# Tuning a minibinder against HypB

The target is the bacterial hydrogenase maturation factor HypB.

Target sequence: MLQIEMDVLSKNNQLAAHNREHFDDAHILALNLVSSPGSGKTTLLTNTLHLIGKNLPCAVIEGDQQTTNDAERIRATGVPAIQVNTGKGCHLDAQMVHDAMHRLPLPAGSLLFIENVGNLVCPAGFDLGERHKIAVLSVTEGEDKPLKYPHMFAAASLMIINKIDLLPYLDFDVEACVANARRVNPHIEVIALSARTGEGMESWLSWLEKQLTALAQALTPPSLPLAES

Starting binder: MIDEVVKVLEEFMDDEDLEEFYELLEDVEEDQDEDDFIEFPLFLKNFMSYLKLQNGGDEDIEEFLEEMKEAMEEVLEYFENKILKN

Co-folded model of the target and the binder:
């Protein structure tokens, strides 16, 4: 490992640990959405927020290499969002997340989405303090993407296959894509959906609810102490 | 030497990989600080892991991949030294 690599990642990982402690103390579920460009990640996020944003405090950190209107699309859902410009960088880092999260309303039990830059390589190396990395790809991409980006798919808890409404028009083999992801990460969960049509969104929302429940249980002592003896 | 190693790595990249590789190579050649440099080794390490997944299990291919790993490390050390010197 190069000296520069060790120095940069060591500094980042220290900040990521502080972010994680803050998220845990405040009972915030932080999710890092990663993809190639064109996956439909922003549409998935905005449609998710339309479905859950009234009943669950949500916030968004939007990473971007150049100024775009993605943060404005997110704010149109009624959810607070802050845009972080990464300049030439193809990833967010823990310092950027640290600075952004302190400018967002994040009450206890909040769901924080971190929409990363559209890149499947660099974000795999940068811990932000998030609970899960979620890899989003579409059926318009190749089913070998999980093999092409093994570090990202090894780090991801969930792969979302988006745009399944297009499957009748394409030669995309969903089972092959899942098999490729499982070669890299045998434990990765998979959800196939269409953010545009709503198909499969119930599985995604159920997964989110399960993660919120699991976080609450992990951070709360058992209500029935067994060792009072 | 560096040009030769880079040309060997290029033979195994598709168009998407080549586009990103040249962009990163341009960035490290022009004027990079340590934070900008980090993306280049991350790209190359990911690419070597991909090649191993596609071609692992053949003794001749494994020997070739070890040579490629050594070449990659030389390229990375060259650019690190250039950055640390400036």
């Amino acid at each position: 490992m190069l000296q520069i690599e060790m120095d940069v990642l060591s500094k980042n990982n220290q900040l990521a640990a502080h972010n994680r402690e803050h998220f845990d103390d405040a009972h915030i579920l932080a999710l890092n959405l990663v993809s190639s460009p064109g996956s439909g990640k922003t549409t998935l996020l905005t449609n998710t927020l339309h479905l859950i944003g009234k009943n669950l405090p949500c916030a968004v950190i939007e990473g971007d290499q150049q100024t775009t209107n993605d943060a404005e699309r997110i704010r149109a859902t009624g959810v607070p969002a802050i845009q972080v410009n990464t300049g030439k960088g193809c990833h967010l880092d823990a310092q950027m997340v640290h600075d952004a999260m302190h400018r967002l309303p994040l009450p206890a039990g909040s769901l924080l989405f971190i929409e990363n830059v559209g890149n499947l390589v660099c974000p795999a190396g940068f811990d932000l303090g998030e609970r899960h990395k979620i890899a989003v790809l579409s059926v318009t991409e190749g089913e070998d993407k999980p093999l092409k980006y093994p570090h990202m798919f090894a780090a991801a808890s969930l792969m979302i296959i988006n745009k399944i409404d297009l499957l009748p028009y394409l030669d995309f083999d969903v089972e092959a894509c899942v098999a490729n992801a499982r070669r890299v990460n045998p434990h990765i969960e998979v959800i196939a959906l269409s953010a545009r049509t709503g198909e499969g969104m119930e599985s995604w929302l159920s997964w989110l609810e399960k993660q919120l429940t699991a976080l609450a249980q992990a951070l709360t002592p058992p209500s029935l102490p067994l060792a009072e003896s | 030497m560096i040009d030769e190693v880079v040309k060997v790595l290029e033979e195994f990249m598709d168009d998407e990989d080549l586009e990103e590789f040249y962009e990163l190579l341009e960035d490290v050649e022009e004027d990079q600080d340590e934070d900008d440099f980090i993306e280049f080794p991350l790209f190359l390490k990911n690419f070597m892991s991909y090649l191993k997944l596609q071609n692992g299990g053949d003794e001749d291919i494994e020997e070739f991949l070890e040579e490629m790993k050594e070449a990659m490390e030389e390229v990375l050390e060259y650019f690190e030294n250039k950055i640390l010197k400036n």

All structures and binding effects here are computed estimates, not experimental measurements.

## Trial 1: K to R at position 45

The binder's K45 forms a salt bridge with the target's E5. Against the starting design, arginine likely wins on binding, and this variant becomes the template for further mutations.

R45 keeps the bridge, and the binder's N46 gains a hydrogen bond to the target's H151 backbone. Arginine's broad guanidinium group may hold the glutamate better than lysine does.

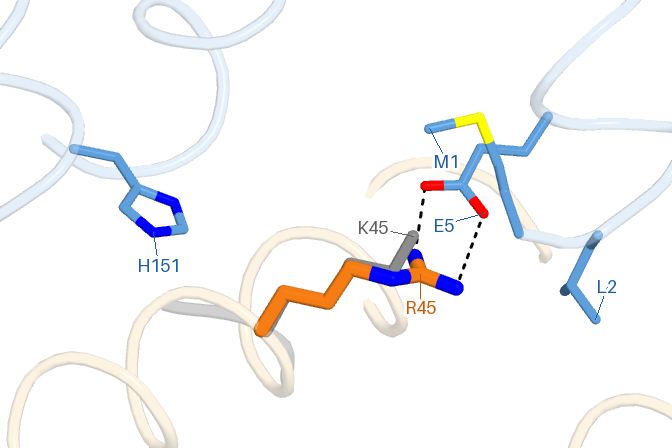
K to R at position 45 near the target's L2, E5 and H151, with the old side chain gray, the new one orange and target residues blue. Throughout, dashed lines are the polar contacts of just the one model drawn; a bond that most other predictions lack is treated as absent in the text.

## Trial 2: E to W at position 77

The binder's E77 only grazes the target's L2. With tryptophan, the design likely ranks alongside the template, which stays.

W77 makes no more of L2, so its large ring probably goes unused.

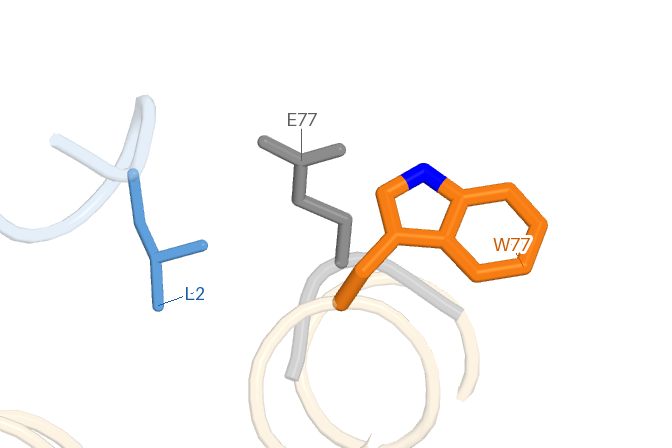
E to W at position 77, beside the target's L2.

## Trial 3: S to A at position 49, L to V at position 53

The binder's S49 hydrogen-bonds to the target's H151, while L53 rests against the target's L147 and P150 and makes a backbone hydrogen bond to R183. The double mutant is predicted to bind far less readily and is dropped.

A49 now meets the target's P150, and V53 meets V184 while keeping the R183 bond. The binder shifts, and R45 loses its salt bridge. Removing the serine hydroxyl may unseat the helix, though this trial cannot separate the mutations.

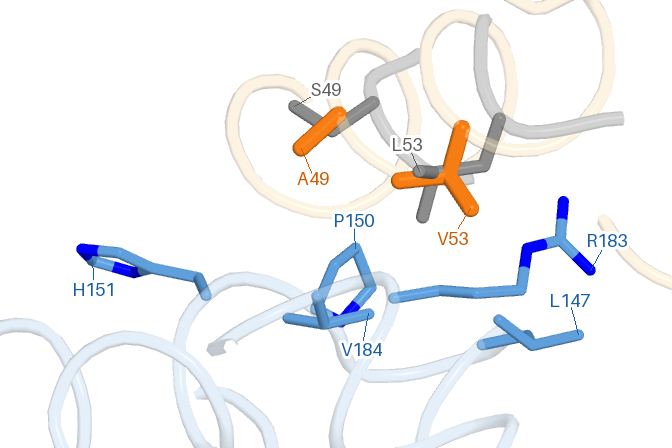
S to A at position 49 and L to V at position 53, with the target's L147, P150, H151, R183 and V184.

## Trial 4: L to Q at position 42

The binder's L42 lightly brushes the target's E5, V121, C122 and F126. Predicted engagement with glutamine is comparable, so the template is unchanged.

Q42 is just as loosely involved, suggesting that little here depends on a hydrophobic side chain.

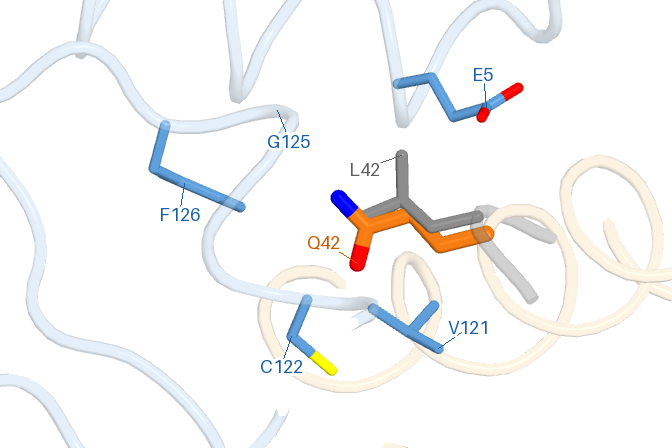
L to Q at position 42, near the target's V121, C122, G125 and F126.

## Trial 5: E to R at position 80

The binder's E80 lies against the target's L2, Q3 and I4, hydrogen-bonding to the backbone of the last two. Arginine hurts predicted binding and is not kept.

R80 retains only the I4 contact. A carboxylate can accept hydrogen bonds from backbone NH groups and arginine cannot, which probably explains the loss.

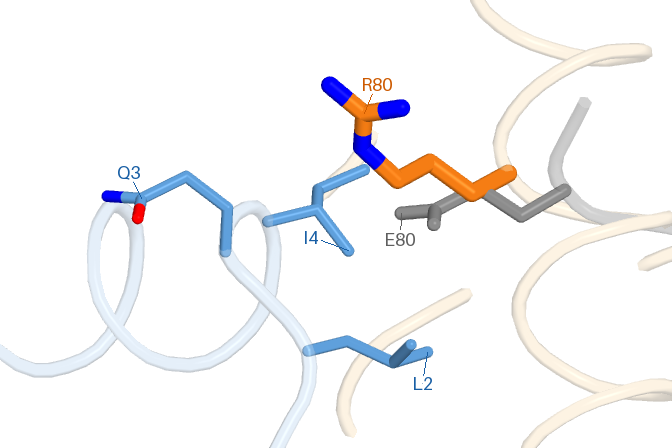
E to R at position 80, with the target's L2, Q3 and I4.

## Trial 6: P to V at position 41

The binder's P41 sits in its third helix, against the target's L2. Valine likely beats the template on binding and is carried forward.

V41 touches the same leucine. Some binder contacts with the target's K148 are reshuffled, but much the same happens in trials 2 and 4 without benefit. More plausibly, replacing proline restores a backbone hydrogen bond and steadies this helix.

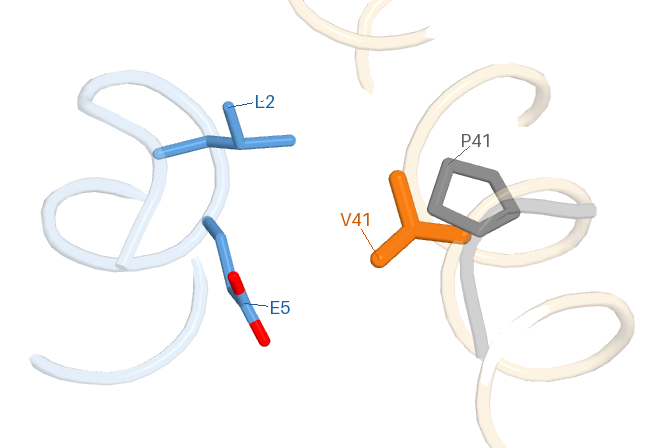
P to V at position 41, near the target's L2 and E5.

## Trial 7: L to H at position 42, N to D at position 46

In the new template, L42 nestles against the target's C122, G125 and F126. The binder's N46 touches the target's V121 and hydrogen-bonds to the K148 backbone. With both mutations, the design likely ranks below the template and is set aside.

H42 trades its packing for a hydrogen bond to the target's E5. D46 turns to the target's H151, which the binder's S49 releases. The new polar contacts apparently fail to repay what is lost, though neither mutation is tested alone.

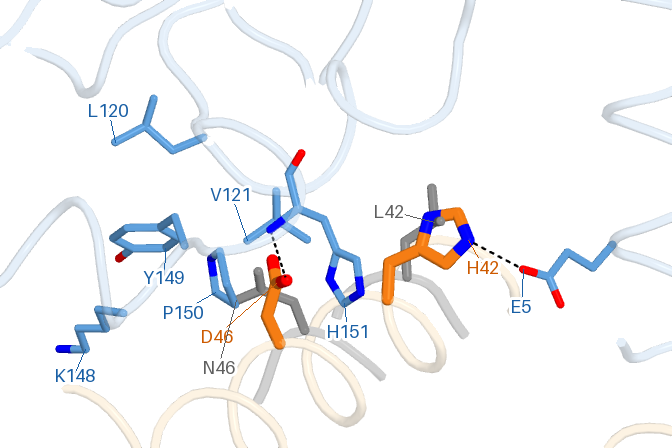
L to H at position 42 and N to D at position 46, with the target's E5, V121, K148, P150 and H151.

## Trial 8: D to W at position 14, Y to V at position 50

The binder's D14, in a loop, forms a salt bridge with the target's K148, and Y50 leans on the target's L147 and K148. This variant is expected to bind far less readily, so the template stands.

W14 finds no lasting partner, and the binder's D17 also loses its bridge to K148. V50 touches the target's K148 and P150 but not L147. Weaker charge pairing and the missing L147 contact could both contribute.

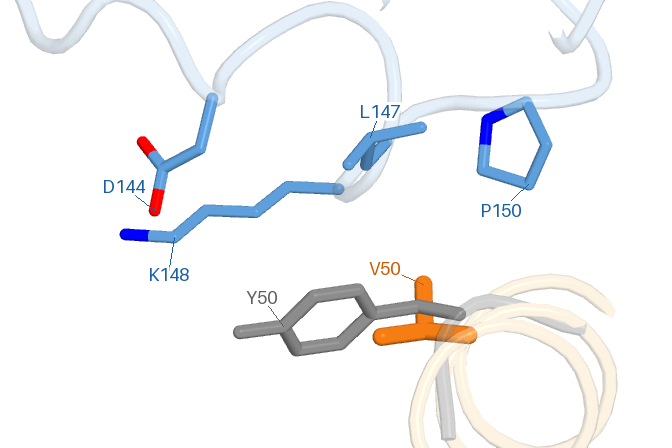
Y to V at position 50, with the target's D144, L147, K148 and P150.

## Trial 9: E to P at position 34

The binder's E34 rests on the target's I4. Modelled engagement with proline is about the same, and the template is retained.

P34 only skims the target's I4 and V8. The position lies near the start of the third helix, where proline is usually easier to accommodate.

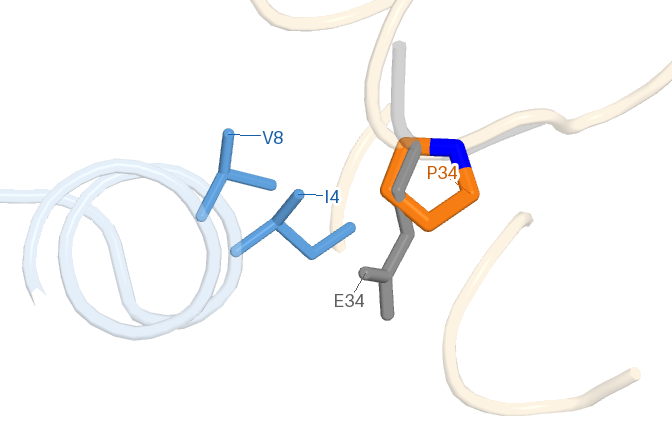
E to P at position 34, beside the target's I4 and V8.

## Trial 10: E to P at position 77

The binder's E77 still makes only glancing contact with the target's L2. Proline here harms predicted binding and is discarded.

P77 has no stable target contact, but there was little to lose. Since tryptophan is tolerated, the likelier cause is proline distorting the fourth helix, which carries the binder's L76 and E80.

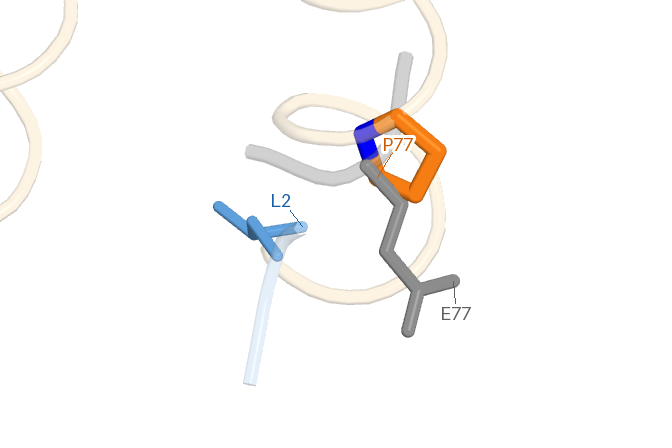
E to P at position 77, near the target's L2.

## Trial 11: L to F at position 42, L to I at position 76

The binder's L42 contacts the target's C122, G125 and F126, and L76 contacts the target's L2. Against the template, the pair likely ties on binding and is not adopted.

F42 reaches the target's L9 but gives up C122, while I76 stays on L2. Both preserve hydrophobic packing, which may be why little changes.

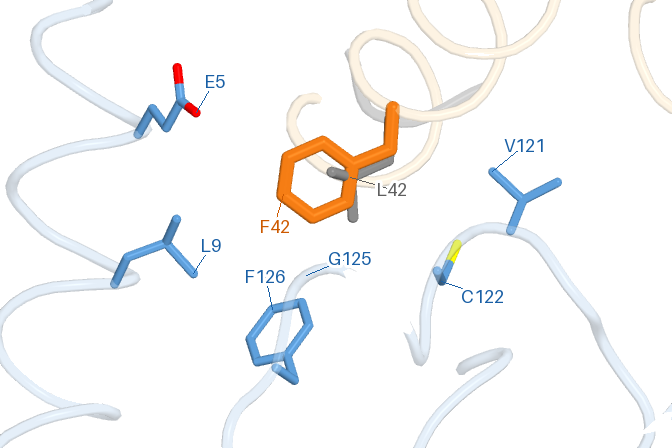
L to F at position 42, among the target's L9, C122, G125 and F126.

## Trial 12: D to N at position 17, E to D at position 80

The binder's D17 pairs with the target's K148, and E80 grips the backbone of the target's Q3 and I4. With both mutations, the design likely ranks level with the template, which remains.

D80 keeps those hydrogen bonds, supporting the idea that the carboxylate is what matters. The binder's N17 and D14 both lose contact with K148, so those bridges look dispensable and may not explain trial 8.

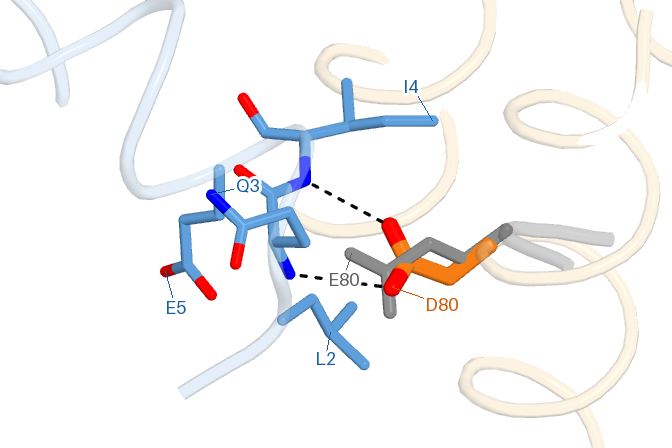
E to D at position 80, with the target's L2, Q3, I4 and E5.

## Trial 13: L to F at position 42

This time the binder's L42, lying on the target's C122, G125 and F126, changes alone. The design is predicted to bind as before, and leucine stays.

F42 keeps those partners and adds the target's L9. There seems to be room for a ring but no reward for it.

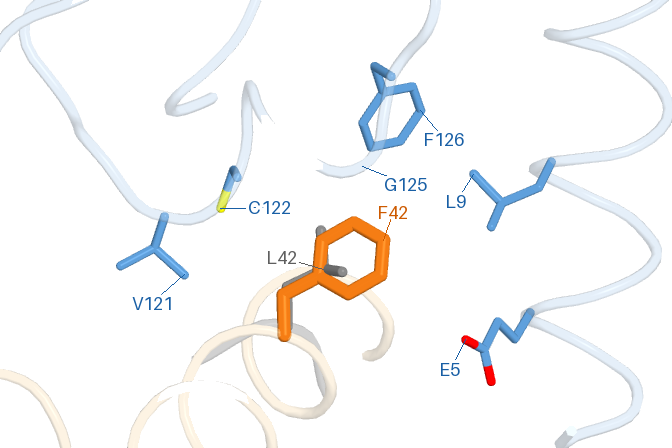
L to F at position 42, with the target's L9, V121, C122, G125 and F126.

## Trial 14: Y to S at position 50, G to E at position 56

The binder's Y50 sits against the target's L147 and K148, while G56, in a loop, has no consistent target contact. Predicted engagement improves, and both mutations enter the template.

S50 hydrogen-bonds to the target's L147 backbone, which valine's side chain cannot do, and touches K148 and P150. E56 forms a salt bridge with the target's R183, and the binder's Q54 settles onto L147. Either mutation, or both, could account for the gain.

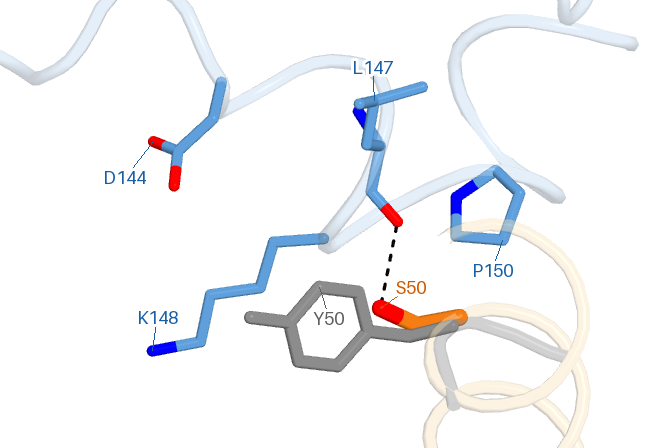
Y to S at position 50, with the target's D144, L147, K148 and P150.

## Trial 15: D to M at position 35, L to V at position 53

The binder's D35 barely reaches the target's V8. L53 now lies against the target's L147 and R183, with a backbone hydrogen bond to the latter. The pair leaves predicted binding about the same and is not kept.

M35 picks up the target's H91 and F126. V53 keeps L147 and the hydrogen bond but loses the R183 packing. The effects could be small or could cancel.

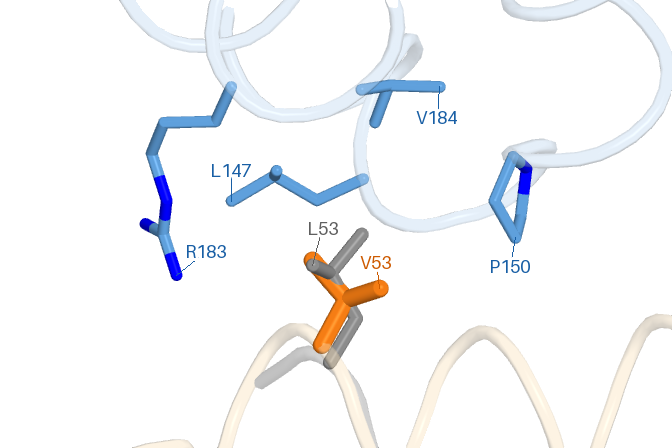
L to V at position 53, near the target's L147, P150, R183 and V184.

## Trial 16: L to V at position 53

Here the binder's L53, against the target's L147 and R183, changes alone. Valine likely ties on binding, so leucine remains.

V53 again holds L147 and the R183 hydrogen bond, which appears sufficient. That casts suspicion on the alanine at position 49 in trial 3, although the template has changed since then.

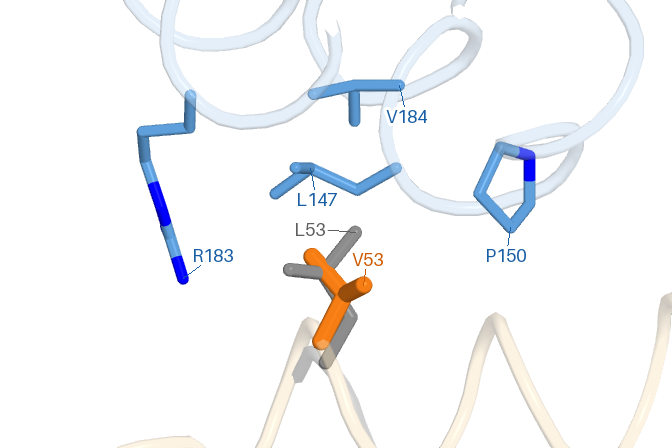
L to V at position 53, with the target's L147, P150, R183 and V184.

## Trial 17: F to L at position 21, I to V at position 38

The binder's F21 has no persistent target contact, whereas I38 fits against the target's I4, E5, V8 and F126. The double mutant likely ranks alongside the template, which stays.

L21 also remains off the interface. V38 exchanges the target's E5 for L9 and keeps the rest, so a smaller branched side chain seems adequate.

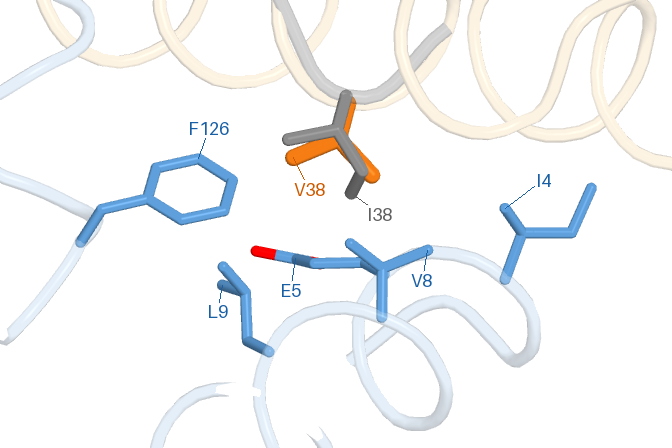
I to V at position 38, among the target's I4, E5, V8, L9 and F126.

## Trial 18: D to M at position 35

The binder's D35, just brushing the target's V8, changes alone. The design is expected to bind as before, and aspartate is retained.

M35 again lies against the target's H91 and F126. Why this added packing brings no gain is unclear from the contacts.

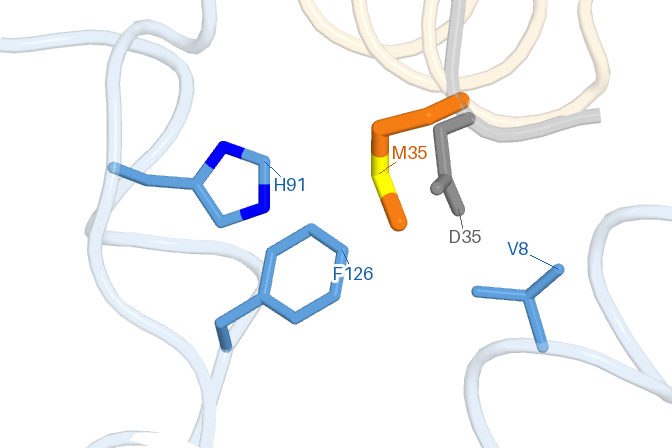
D to M at position 35, with the target's V8, H91 and F126.

## The resulting design

The best design comes from trial 14 and is predicted to bind far better than the start. It carries P to V at position 41, K to R at position 45, Y to S at position 50 and G to E at position 56.

Final binder: MIDEVVKVLEEFMDDEDLEEFYELLEDVEEDQDEDDFIEFVLFLRNFMSSLKLQNEGDEDIEEFLEEMKEAMEEVLEYFENKILKN

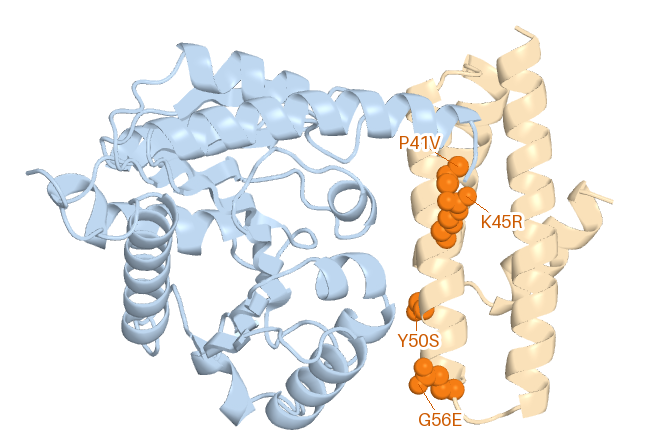
The whole final complex, with the target pale blue, the binder pale orange and side chains that differ from the start as orange spheres.

## What HypB wants from a binder

The binder's third helix carries most of the modelled interface. There the predictions favor valine over proline at position 41, against the target's L2, and arginine at 45, opposite the target's E5. A branched hydrophobic residue suits 38, beside the target's V8 and F126, and 53, beside its L147. Position 42 accepts leucine, phenylalanine or glutamine.

Polar side chains secure the helix's far end. The predictions favor serine at 50, bonded to the target's L147 backbone, together with glutamate at 56, paired with its R183. N46 and S49 seem worth keeping for their hydrogen bonds to the target's K148 backbone and H151, though each is changed only alongside another mutation.

On the fourth helix, the predictions favor glutamate or aspartate at position 80 to hold the backbone of the target's Q3 and I4. They argue against arginine there, proline within either binding helix at 41 or 77, and combining tryptophan at 14 with valine at 50. Extra hydrophobic bulk at 35, 42 or 77 brings no predicted benefit.